# Antibody Fv replacements against a Ceetrepovirus DUF551 protein

A tryptophan on a loop was the most distinctive residue of this site on the DUF551 domain-containing protein from Ceetrepovirus. Both chains of the starting antibody Fv, VH and VL, reached it.

Target sequence: MTKTLADMTPDERQACVGMWCKIGENWLIIMWIDGDEVGLTSPAWTTPFFETAAKITPRFDIPRAWMPDGTPVKDA

Starting Fv: VH: EVQLVQSGAEVKKPGESLKISCKGSGYIFMGHYIAWVRQMPGKGLEWMGMIFPFNSTTRYSPSFQGQVTISADKSITTAYLQWSSLKASDTAMYYCARLDLPSPEPSLYWGQGTLVTVSS VL: DIVMTQTPLSSPVTLGQPASISCRSSQSLVAQFGNTLLSWLQQRPGQPPRLLIYKASSRASGVPDRFSGSGAGTDFTLKISRVEAEDVGVYYCMQLLEPPVTFGGGTKVEIK

Modelled complex:
Amino acid sequence: MTKTLADMTPDERQACVGMWCKIGENWLIIMWIDGDEVGLTSPAWTTPFFETAAKITPRFDIPRAWMPDGTPVKDA
Amino acid sequence: EVQLVQSGAEVKKPGESLKISCKGSGYIFMGHYIAWVRQMPGKGLEWMGMIFPFNSTTRYSPSFQGQVTISADKSITTAYLQWSSLKASDTAMYYCARLDLPSPEPSLYWGQGTLVTVSS
Amino acid sequence: DIVMTQTPLSSPVTLGQPASISCRSSQSLVAQFGNTLLSWLQQRPGQPPRLLIYKASSRASGVPDRFSGSGAGTDFTLKISRVEAEDVGVYYCMQLLEPPVTFGGGTKVEIK
Repeated sequence: MTKTLADMTPDERQACVGMWCKIGENWLIIMWIDGDEVGLTSPAWTTPFFETAAKITPRFDIPRAWMPDGTPVKDA
Repeated sequence: EVQLVQSGAEVKKPGESLKISCKGSGYIFMGHYIAWVRQMPGKGLEWMGMIFPFNSTTRYSPSFQGQVTISADKSITTAYLQWSSLKASDTAMYYCARLDLPSPEPSLYWGQGTLVTVSS
Repeated sequence: DIVMTQTPLSSPVTLGQPASISCRSSQSLVAQFGNTLLSWLQQRPGQPPRLLIYKASSRASGVPDRFSGSGAGTDFTLKISRVEAEDVGVYYCMQLLEPPVTFGGGTKVEIK
């Protein structure tokens, strides 16, 4: 049911930069993607900082932190 | 290209307030921690604290908790370090640095430094 | 907090000779994907610090190959194979694994 980054094309993966994901109990923001390696950041400075694409499900049901180019999210 | 540009040198008297700035450019400002580092004359580097600009979450070194305020204005991609009442012992060089983590090639990007001189 | 212990405090070196600087962390600096989040910084007189080595052993862009980093876990070494006049300054190790970001006490490299 849930679509991981590994289930996406490279362009689809890059579109997920700035989206939230949850790993264990930790909320993280998708920062960059290089092949199957994904960089993750968090206001809580929590792990993991790096994870594989297969373990990351972007949360499309949650407003993203920022746009893929780093600009703020605009209201609809 | 990642750049951090700090405000200019300051000469102040004890008891005065001060707010110095660090403007970032060339990267996603909201998603990178900005740290402030003090270097007293002839001494090493001391981490003062850091801020995550997305939501202004801050962490302070215990030595600096309550002594300074770290803030950011993400609309102008600028971080700040401020004192409400300067002391002569605050005379130092102050650097901002962007933590490039997470990164495939983790690094630090340093500002040029702001010299603060506090003397009567 | 992760304590970074750096030795020696001062390293006077004859021009063209090697220098070696040690750094020990109070806990492992290994993160995911085998990334060791230990960096070495150079601070030339009157200048801000600059990055020399990241991930314990990778040279930053523009850094000469006479600089090399080694080590894993908790014990790290920065080596300068042939010290040049421009290498004078203070060198710091630094960990990026967890806040607070912490530094070694510094090693002053100078020409004797």

Every effect reported here rests on a model's assessment of a predicted interface, so structures and outcomes alike were computed rather than measured. Numbering runs sequentially along each chain, not by an antibody scheme, and binder residues are marked VH or VL.

The tryptophan, target W45, followed S42, P43 and A44 in its loop. The site also took in a stretch around target F50 and another loop carrying target W66.

## VH Y33M

The complex between the target and the binder bearing VH Y33M was predicted to be looser than with the starting Fv, which remained the running best. In CDR-H1, the tyrosine had rested against target W45 and hydrogen-bonded to the backbone of target S42, P43 and W45. The methionine could not be placed reliably. It lacks both a ring and a side-chain hydrogen-bond donor, which probably made it a poor partner for this loop.

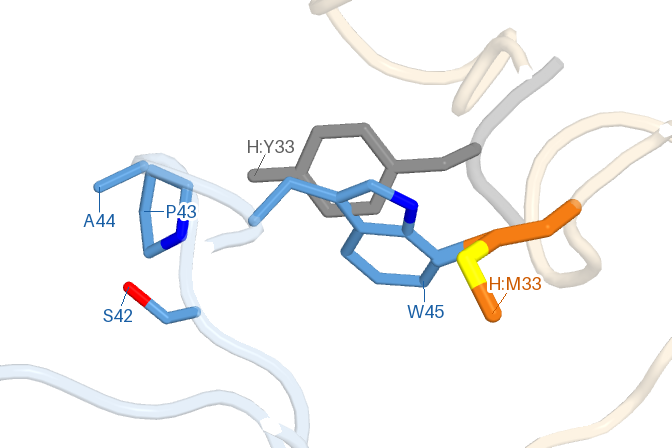
VH Y33M, with the old side chain in gray, the new one in orange and target S42, P43, A44 and W45 in blue. The close-ups each come from a single predicted structure, whose polar contacts are dashed; the description keeps to bonds found in a majority of the models.

## VH Y33H

Introduced into this binder, VH Y33H was a predicted improvement for binding, and the candidate became the running best. Histidine stayed against target W45 and, of the tyrosine's backbone hydrogen bonds, kept the one to target P43. Elsewhere, VL V101 met target W45 and VH L101 left target F49. A smaller ring that could still donate a hydrogen bond may have fitted the loop more comfortably.

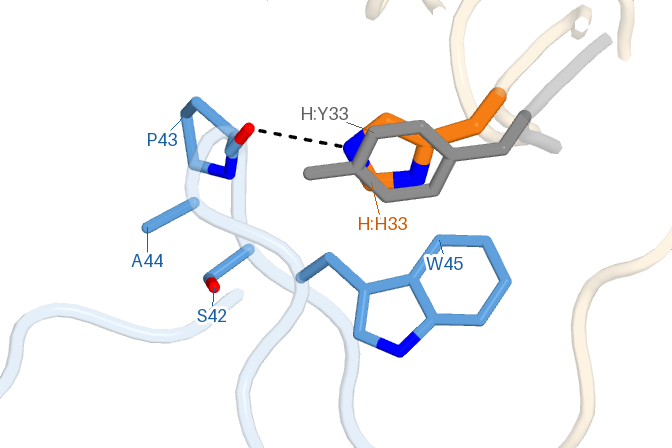
VH Y33H beside target S42, P43, A44 and W45.

## VH F52Y

The computed verdict on VH F52Y was reduced binding, and the replacement was dropped. The CDR-H2 phenylalanine had lain against target I29, T41, S42 and P43. Tyrosine hydrogen-bonded to target T41 and still touched S42 and P43, but lost I29. The new bond apparently did not repay the lost nonpolar contact and the cost of taking a hydroxyl out of water.

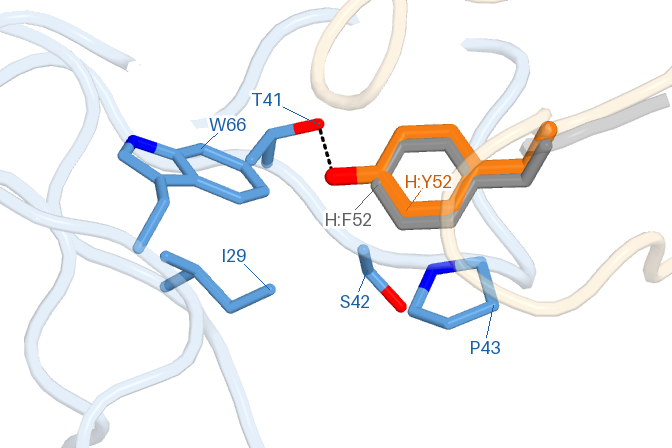
VH F52Y among target I29, T41, S42, P43 and W66.

## VL L96T

After VL L96T, the binder was expected to hold the target more loosely than the running best did, so leucine stayed. From CDR-L3 it had leaned on target W45, which threonine only grazed. The shorter, more polar side chain probably covered too little of the indole ring.

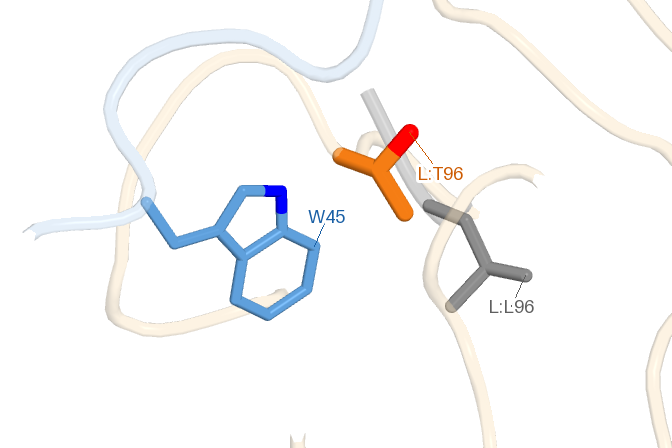
VL L96T next to target W45.

## VH I28Y, VL Q32Y and VL L37I

With VH I28Y, VL Q32Y and VL L37I together, the modelled complex was likely looser than with the running best, and none was kept. In CDR-H1, VH Y28 touched target G70 and T71, where isoleucine had touched W66 and G70. In CDR-L1, VL Y32 and VL I37 both reached target F50 from positions that had made little or no steady contact.

Other residues shifted too: VH M30 lost target W66, and VH F52 exchanged target T41 and S42 for W66. The decline could not be assigned to any single replacement.

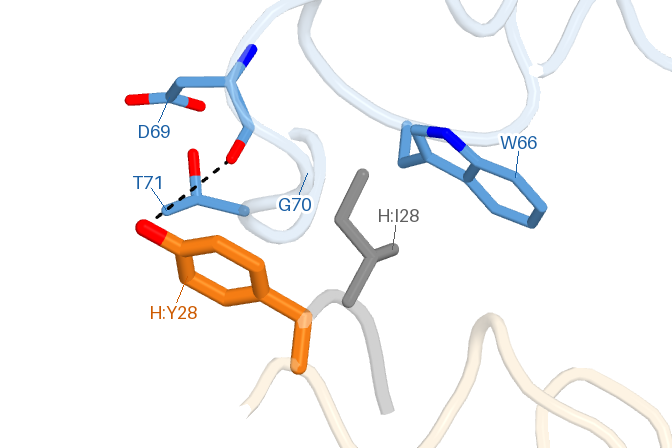
VH I28Y near target W66, D69, G70 and T71.

## VL Q32D

VL Q32D was a neutral change for predicted binding and was not carried forward. Glutamine had only brushed target T47 and P48. Aspartate settled against target F50 but brought its negative charge close to target E51. Added contact and charge repulsion may have offset each other, although contacts also moved elsewhere.

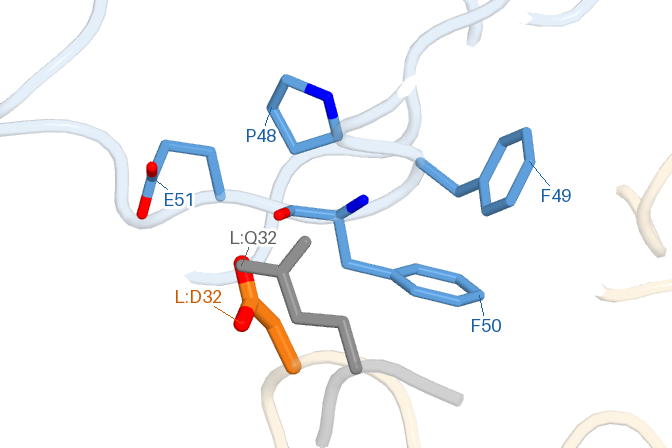
VL Q32D with target P48, F49, F50 and E51.

## VH F52Q

For VH F52Q, the predicted verdict was greatly reduced binding, and the running best stood. Glutamine found no well-defined position where phenylalanine had covered target I29, T41, S42 and P43. Together with the tyrosine result, this suggested a preference for a nonpolar ring: adding a hydroxyl was costly, and exchanging the ring for a flexible amide much more so.

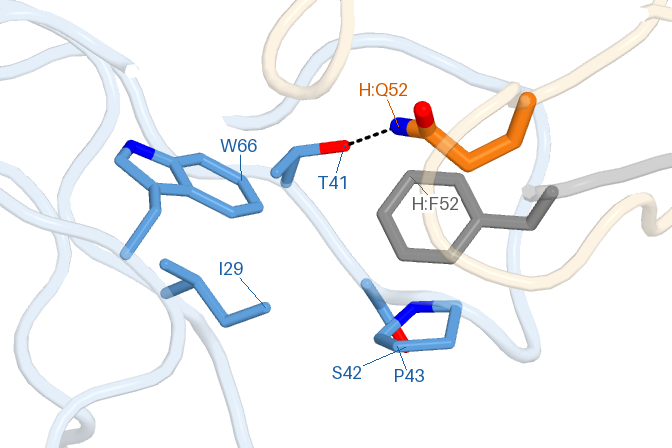
VH F52Q among target I29, T41, S42, P43 and W66.

## VL L97Y

After VL L97Y, the modelled binder held the target about as tightly as the running best did, and leucine was retained. This CDR-L3 leucine had skimmed target W45 and T47, and tyrosine made similarly faint contact with target T47 and F49. Neither was closely engaged, which may explain why the extra bulk mattered little.

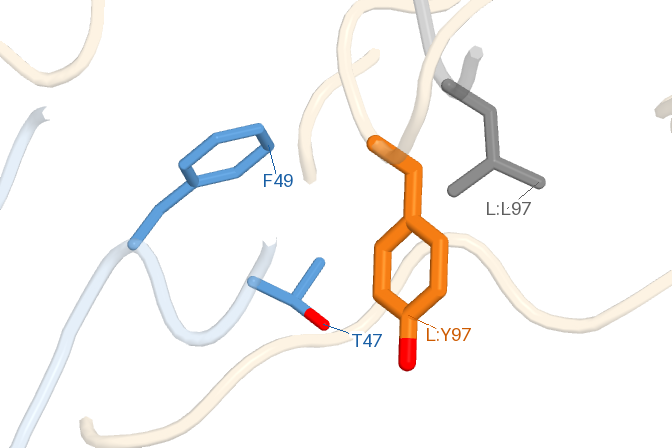
VL L97Y near target T47 and F49.

## VH T57E

The complex formed with VH T57E was predicted to be no different in strength from that of the running best, so the candidate was set aside. In CDR-H2, glutamate kept the threonine's contact with target P43 and extended to A44. It formed no salt bridge, and the added reach seemed to be worth little.

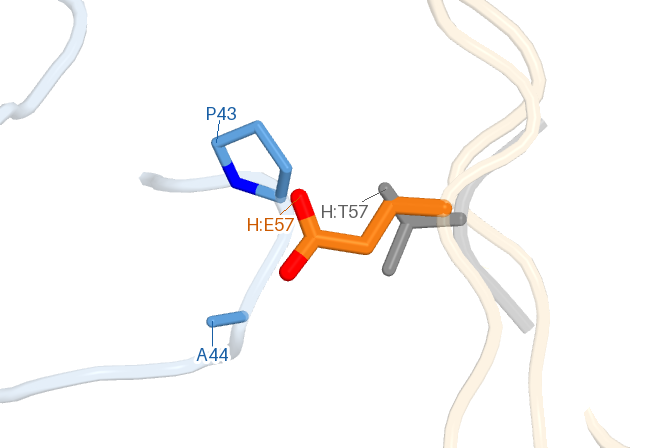
VH T57E beside target P43 and A44.

## VH F54R

Introduced into the running best, VH F54R was a setback for computed binding and was discarded. Like the CDR-H2 phenylalanine, arginine lay against target A65 and W66, and it added a hydrogen bond to the A65 backbone. However, VH I28 and VH M30 both lost target W66, even as VH F52 gained it. A charged group may have unsettled the nonpolar cluster around that tryptophan.

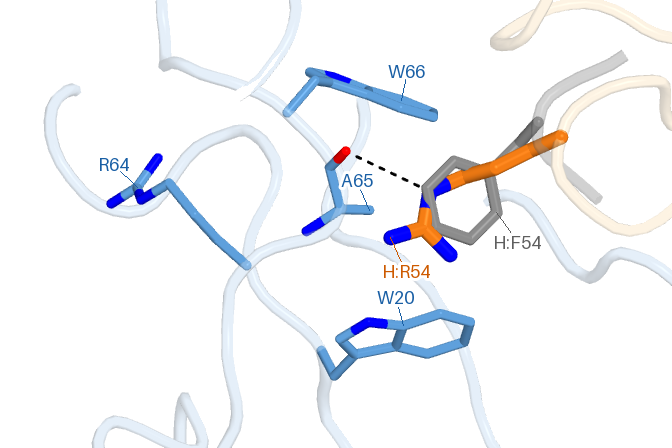
VH F54R with target W20, R64, A65 and W66.

## VH L99N

The modelled verdict on VH L99N was improved binding, making this candidate the running best. The CDR-H3 leucine had scarcely reached target W45, whereas asparagine sat against it. VH R59 also gained a hydrogen bond to the backbone of target A44, while VH H33 lost its contact with target W45. The benefit may have come from a reseating of the Fv on this loop as much as from the amide itself.

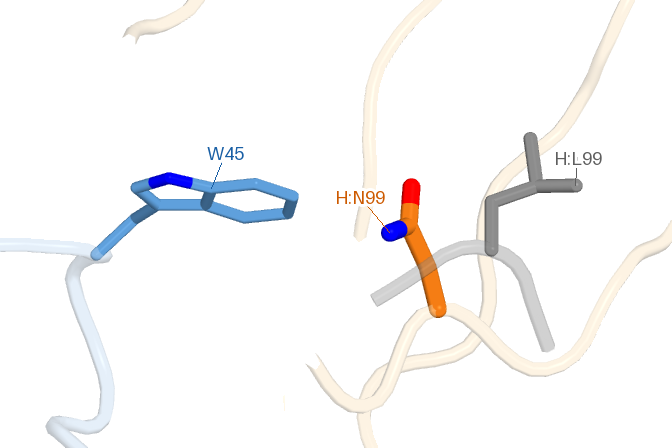
VH L99N next to target W45.

## VH P102A

After VH P102A, the binder's predicted hold was looser than that of the running best, so proline stayed. This CDR-H3 residue had nestled against target M31, W32, G39 and L40. Alanine preserved the backbone hydrogen bond to target W32 but none of that packing. The proline ring probably supplied a fitting nonpolar surface, and it may also have stiffened the loop.

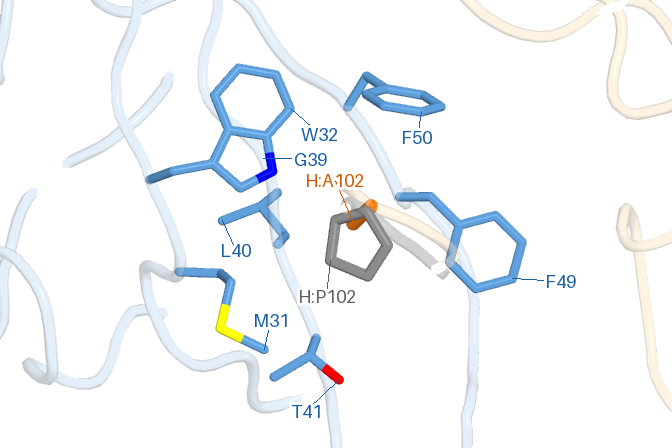
VH P102A with target M31, W32, G39, L40 and neighboring residues.

## VH G31R, VH N99L and VL F33R

The complex bearing VH G31R, VH N99L and VL F33R was computed to be tighter than with the running best, and all three were carried forward. In CDR-H1, VH R31 stretched across target M31, W66 and G70, where glycine had hardly made contact. In CDR-L1, VL R33 kept the phenylalanine's contacts with target E37, F50, E51 and T52 and added a salt bridge to E37. The restored VH L99 touched target W45, as asparagine had.

Meanwhile, VH P102 lost some packing and its hydrogen bond to target W32. Either arginine could plausibly have outweighed that loss, but this candidate did not separate the three replacements.

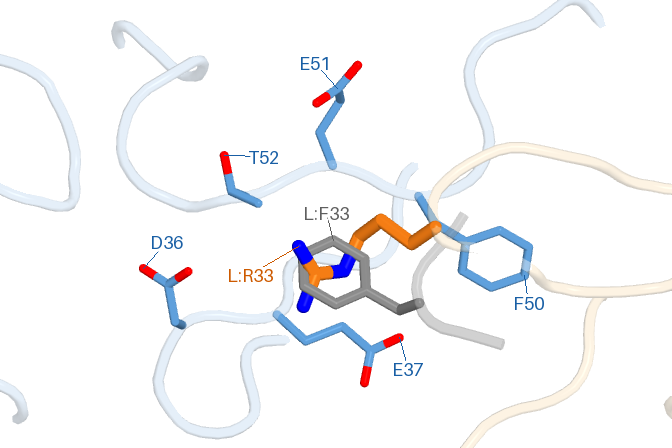
VL F33R among target D36, E37, F50, E51 and T52.

## VL N35Y

In this binder, VL N35Y was predicted to be neutral for binding and was not adopted. The CDR-L1 asparagine had touched target F50. Tyrosine did too, and it also lay against target E37 and hydrogen-bonded to it. Nearby, however, VL Q32 lost target F50 and a hydrogen bond to the F49 backbone, so the gains and losses may have cancelled.

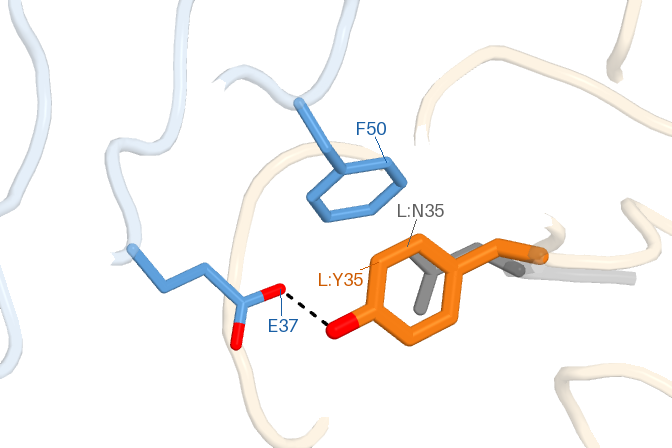
VL N35Y beside target E37 and F50.

## VH R31A

The verdict on VH R31A was reduced predicted binding, and arginine was retained. Alanine still touched target W66 but no longer reached M31 or G70. This replacement isolated VH position 31 and suggested that the long side chain contributed through its reach, since it had no salt bridge to lose.

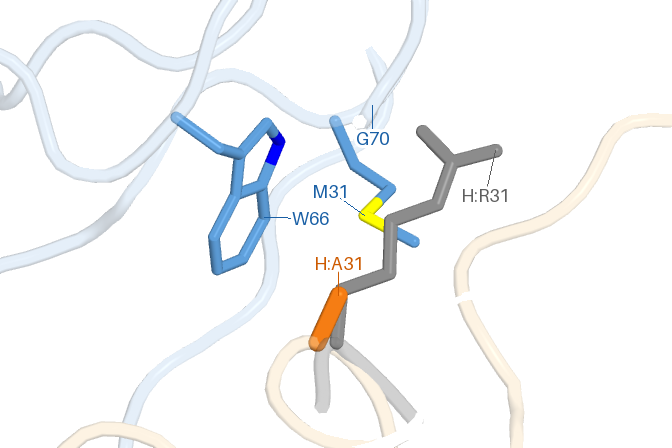
VH R31A with target M31, W66 and G70.

## VL V101L

After VL V101L, the binder was expected to hold the target more tightly than the running best did, and it took that place. The CDR-L3 valine had no consistent contact with the target, while leucine, one carbon longer, reached target W45. VH P102 also regained target M31 and its backbone hydrogen bond to target W32. Filling space beside the W45 indole was a plausible source of the gain.

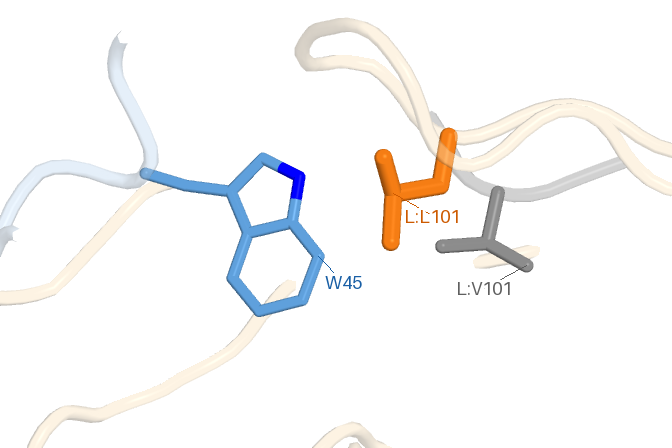
VL V101L next to target W45.

## VH M30K, VH R31H and VH N55I

The complex carrying VH M30K, VH R31H and VH N55I was predicted to be far looser than with the running best, and the candidate was dropped. VH M30 had rested on target W66 and P72, but lysine only grazed P72. VH H31 kept target W66 and G70 and hydrogen-bonded to the G70 backbone, yet lost target M31. In CDR-H2, VH I55 touched target P43 as asparagine had, while VH R59 stopped packing against target A44. Thinner coverage by CDR-H1 may have been responsible, though none of these replacements was tried alone.

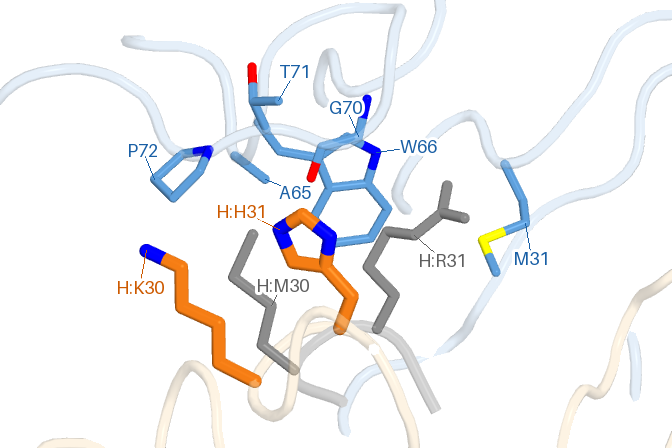
VH R31H and VH M30K near target M31, W66, G70 and P72.

## The overall best: VH G31R and Y33H with VL F33R and V101L

The candidate that added VL V101L was the best overall, with predicted binding far better than that of the starting Fv and a confidently modelled interface.

Final Fv: VH: EVQLVQSGAEVKKPGESLKISCKGSGYIFMRHHIAWVRQMPGKGLEWMGMIFPFNSTTRYSPSFQGQVTISADKSITTAYLQWSSLKASDTAMYYCARLDLPSPEPSLYWGQGTLVTVSS VL: DIVMTQTPLSSPVTLGQPASISCRSSQSLVAQRGNTLLSWLQQRPGQPPRLLIYKASSRASGVPDRFSGSGAGTDFTLKISRVEAEDVGVYYCMQLLEPPLTFGGGTKVEIK

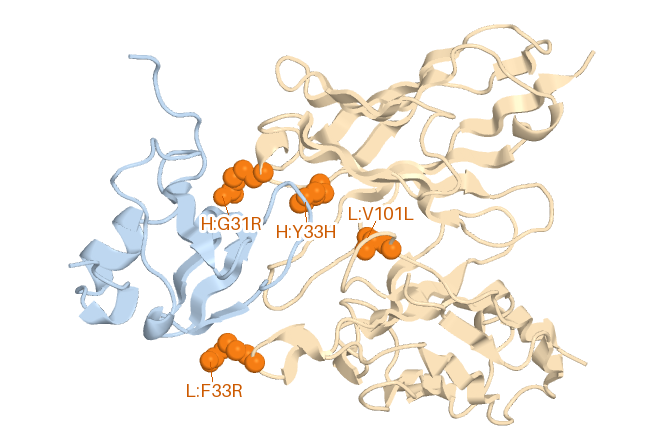
The whole final complex, with the target in pale blue, the binder in pale orange and the side chains that differ from the start as orange spheres.

## What the predictions favored

The predictions favored enclosing target W45 from both chains. Leucine did better than a shorter side chain at both VL 96 and VL 101, alongside VH M50, VH L101 and VL P99. VH 33 called for a ring able to hydrogen-bond to the loop backbone, with histidine ahead of tyrosine. At VH 99, asparagine beat leucine in the only direct comparison, although leucine returned as part of a combined replacement.

Elsewhere, the models preferred nonpolar rings: phenylalanine at VH 52 against target I29 and P43, phenylalanine at VH 54 against target A65 and W66, and proline at VH 102 against the strands. The long arginine at VH 31 spanned target M31, W66 and G70, next to VH M30 on target W66 and P72. VL R33 paired with target E37, though its separate worth was untested.

The predictions argued against shortening the side chains at VH 31, VH 102 or VL 96, losing the ring at VH 33, or adding polarity at VH 52 or VH 54. New hydrogen bonds brought no predicted gain for VH Y52, VH R54 or VL Y35, each of which came with lost packing. Single replacements at VH 57 and VL 32, 35 and 97 were tolerated but offered no computed advantage.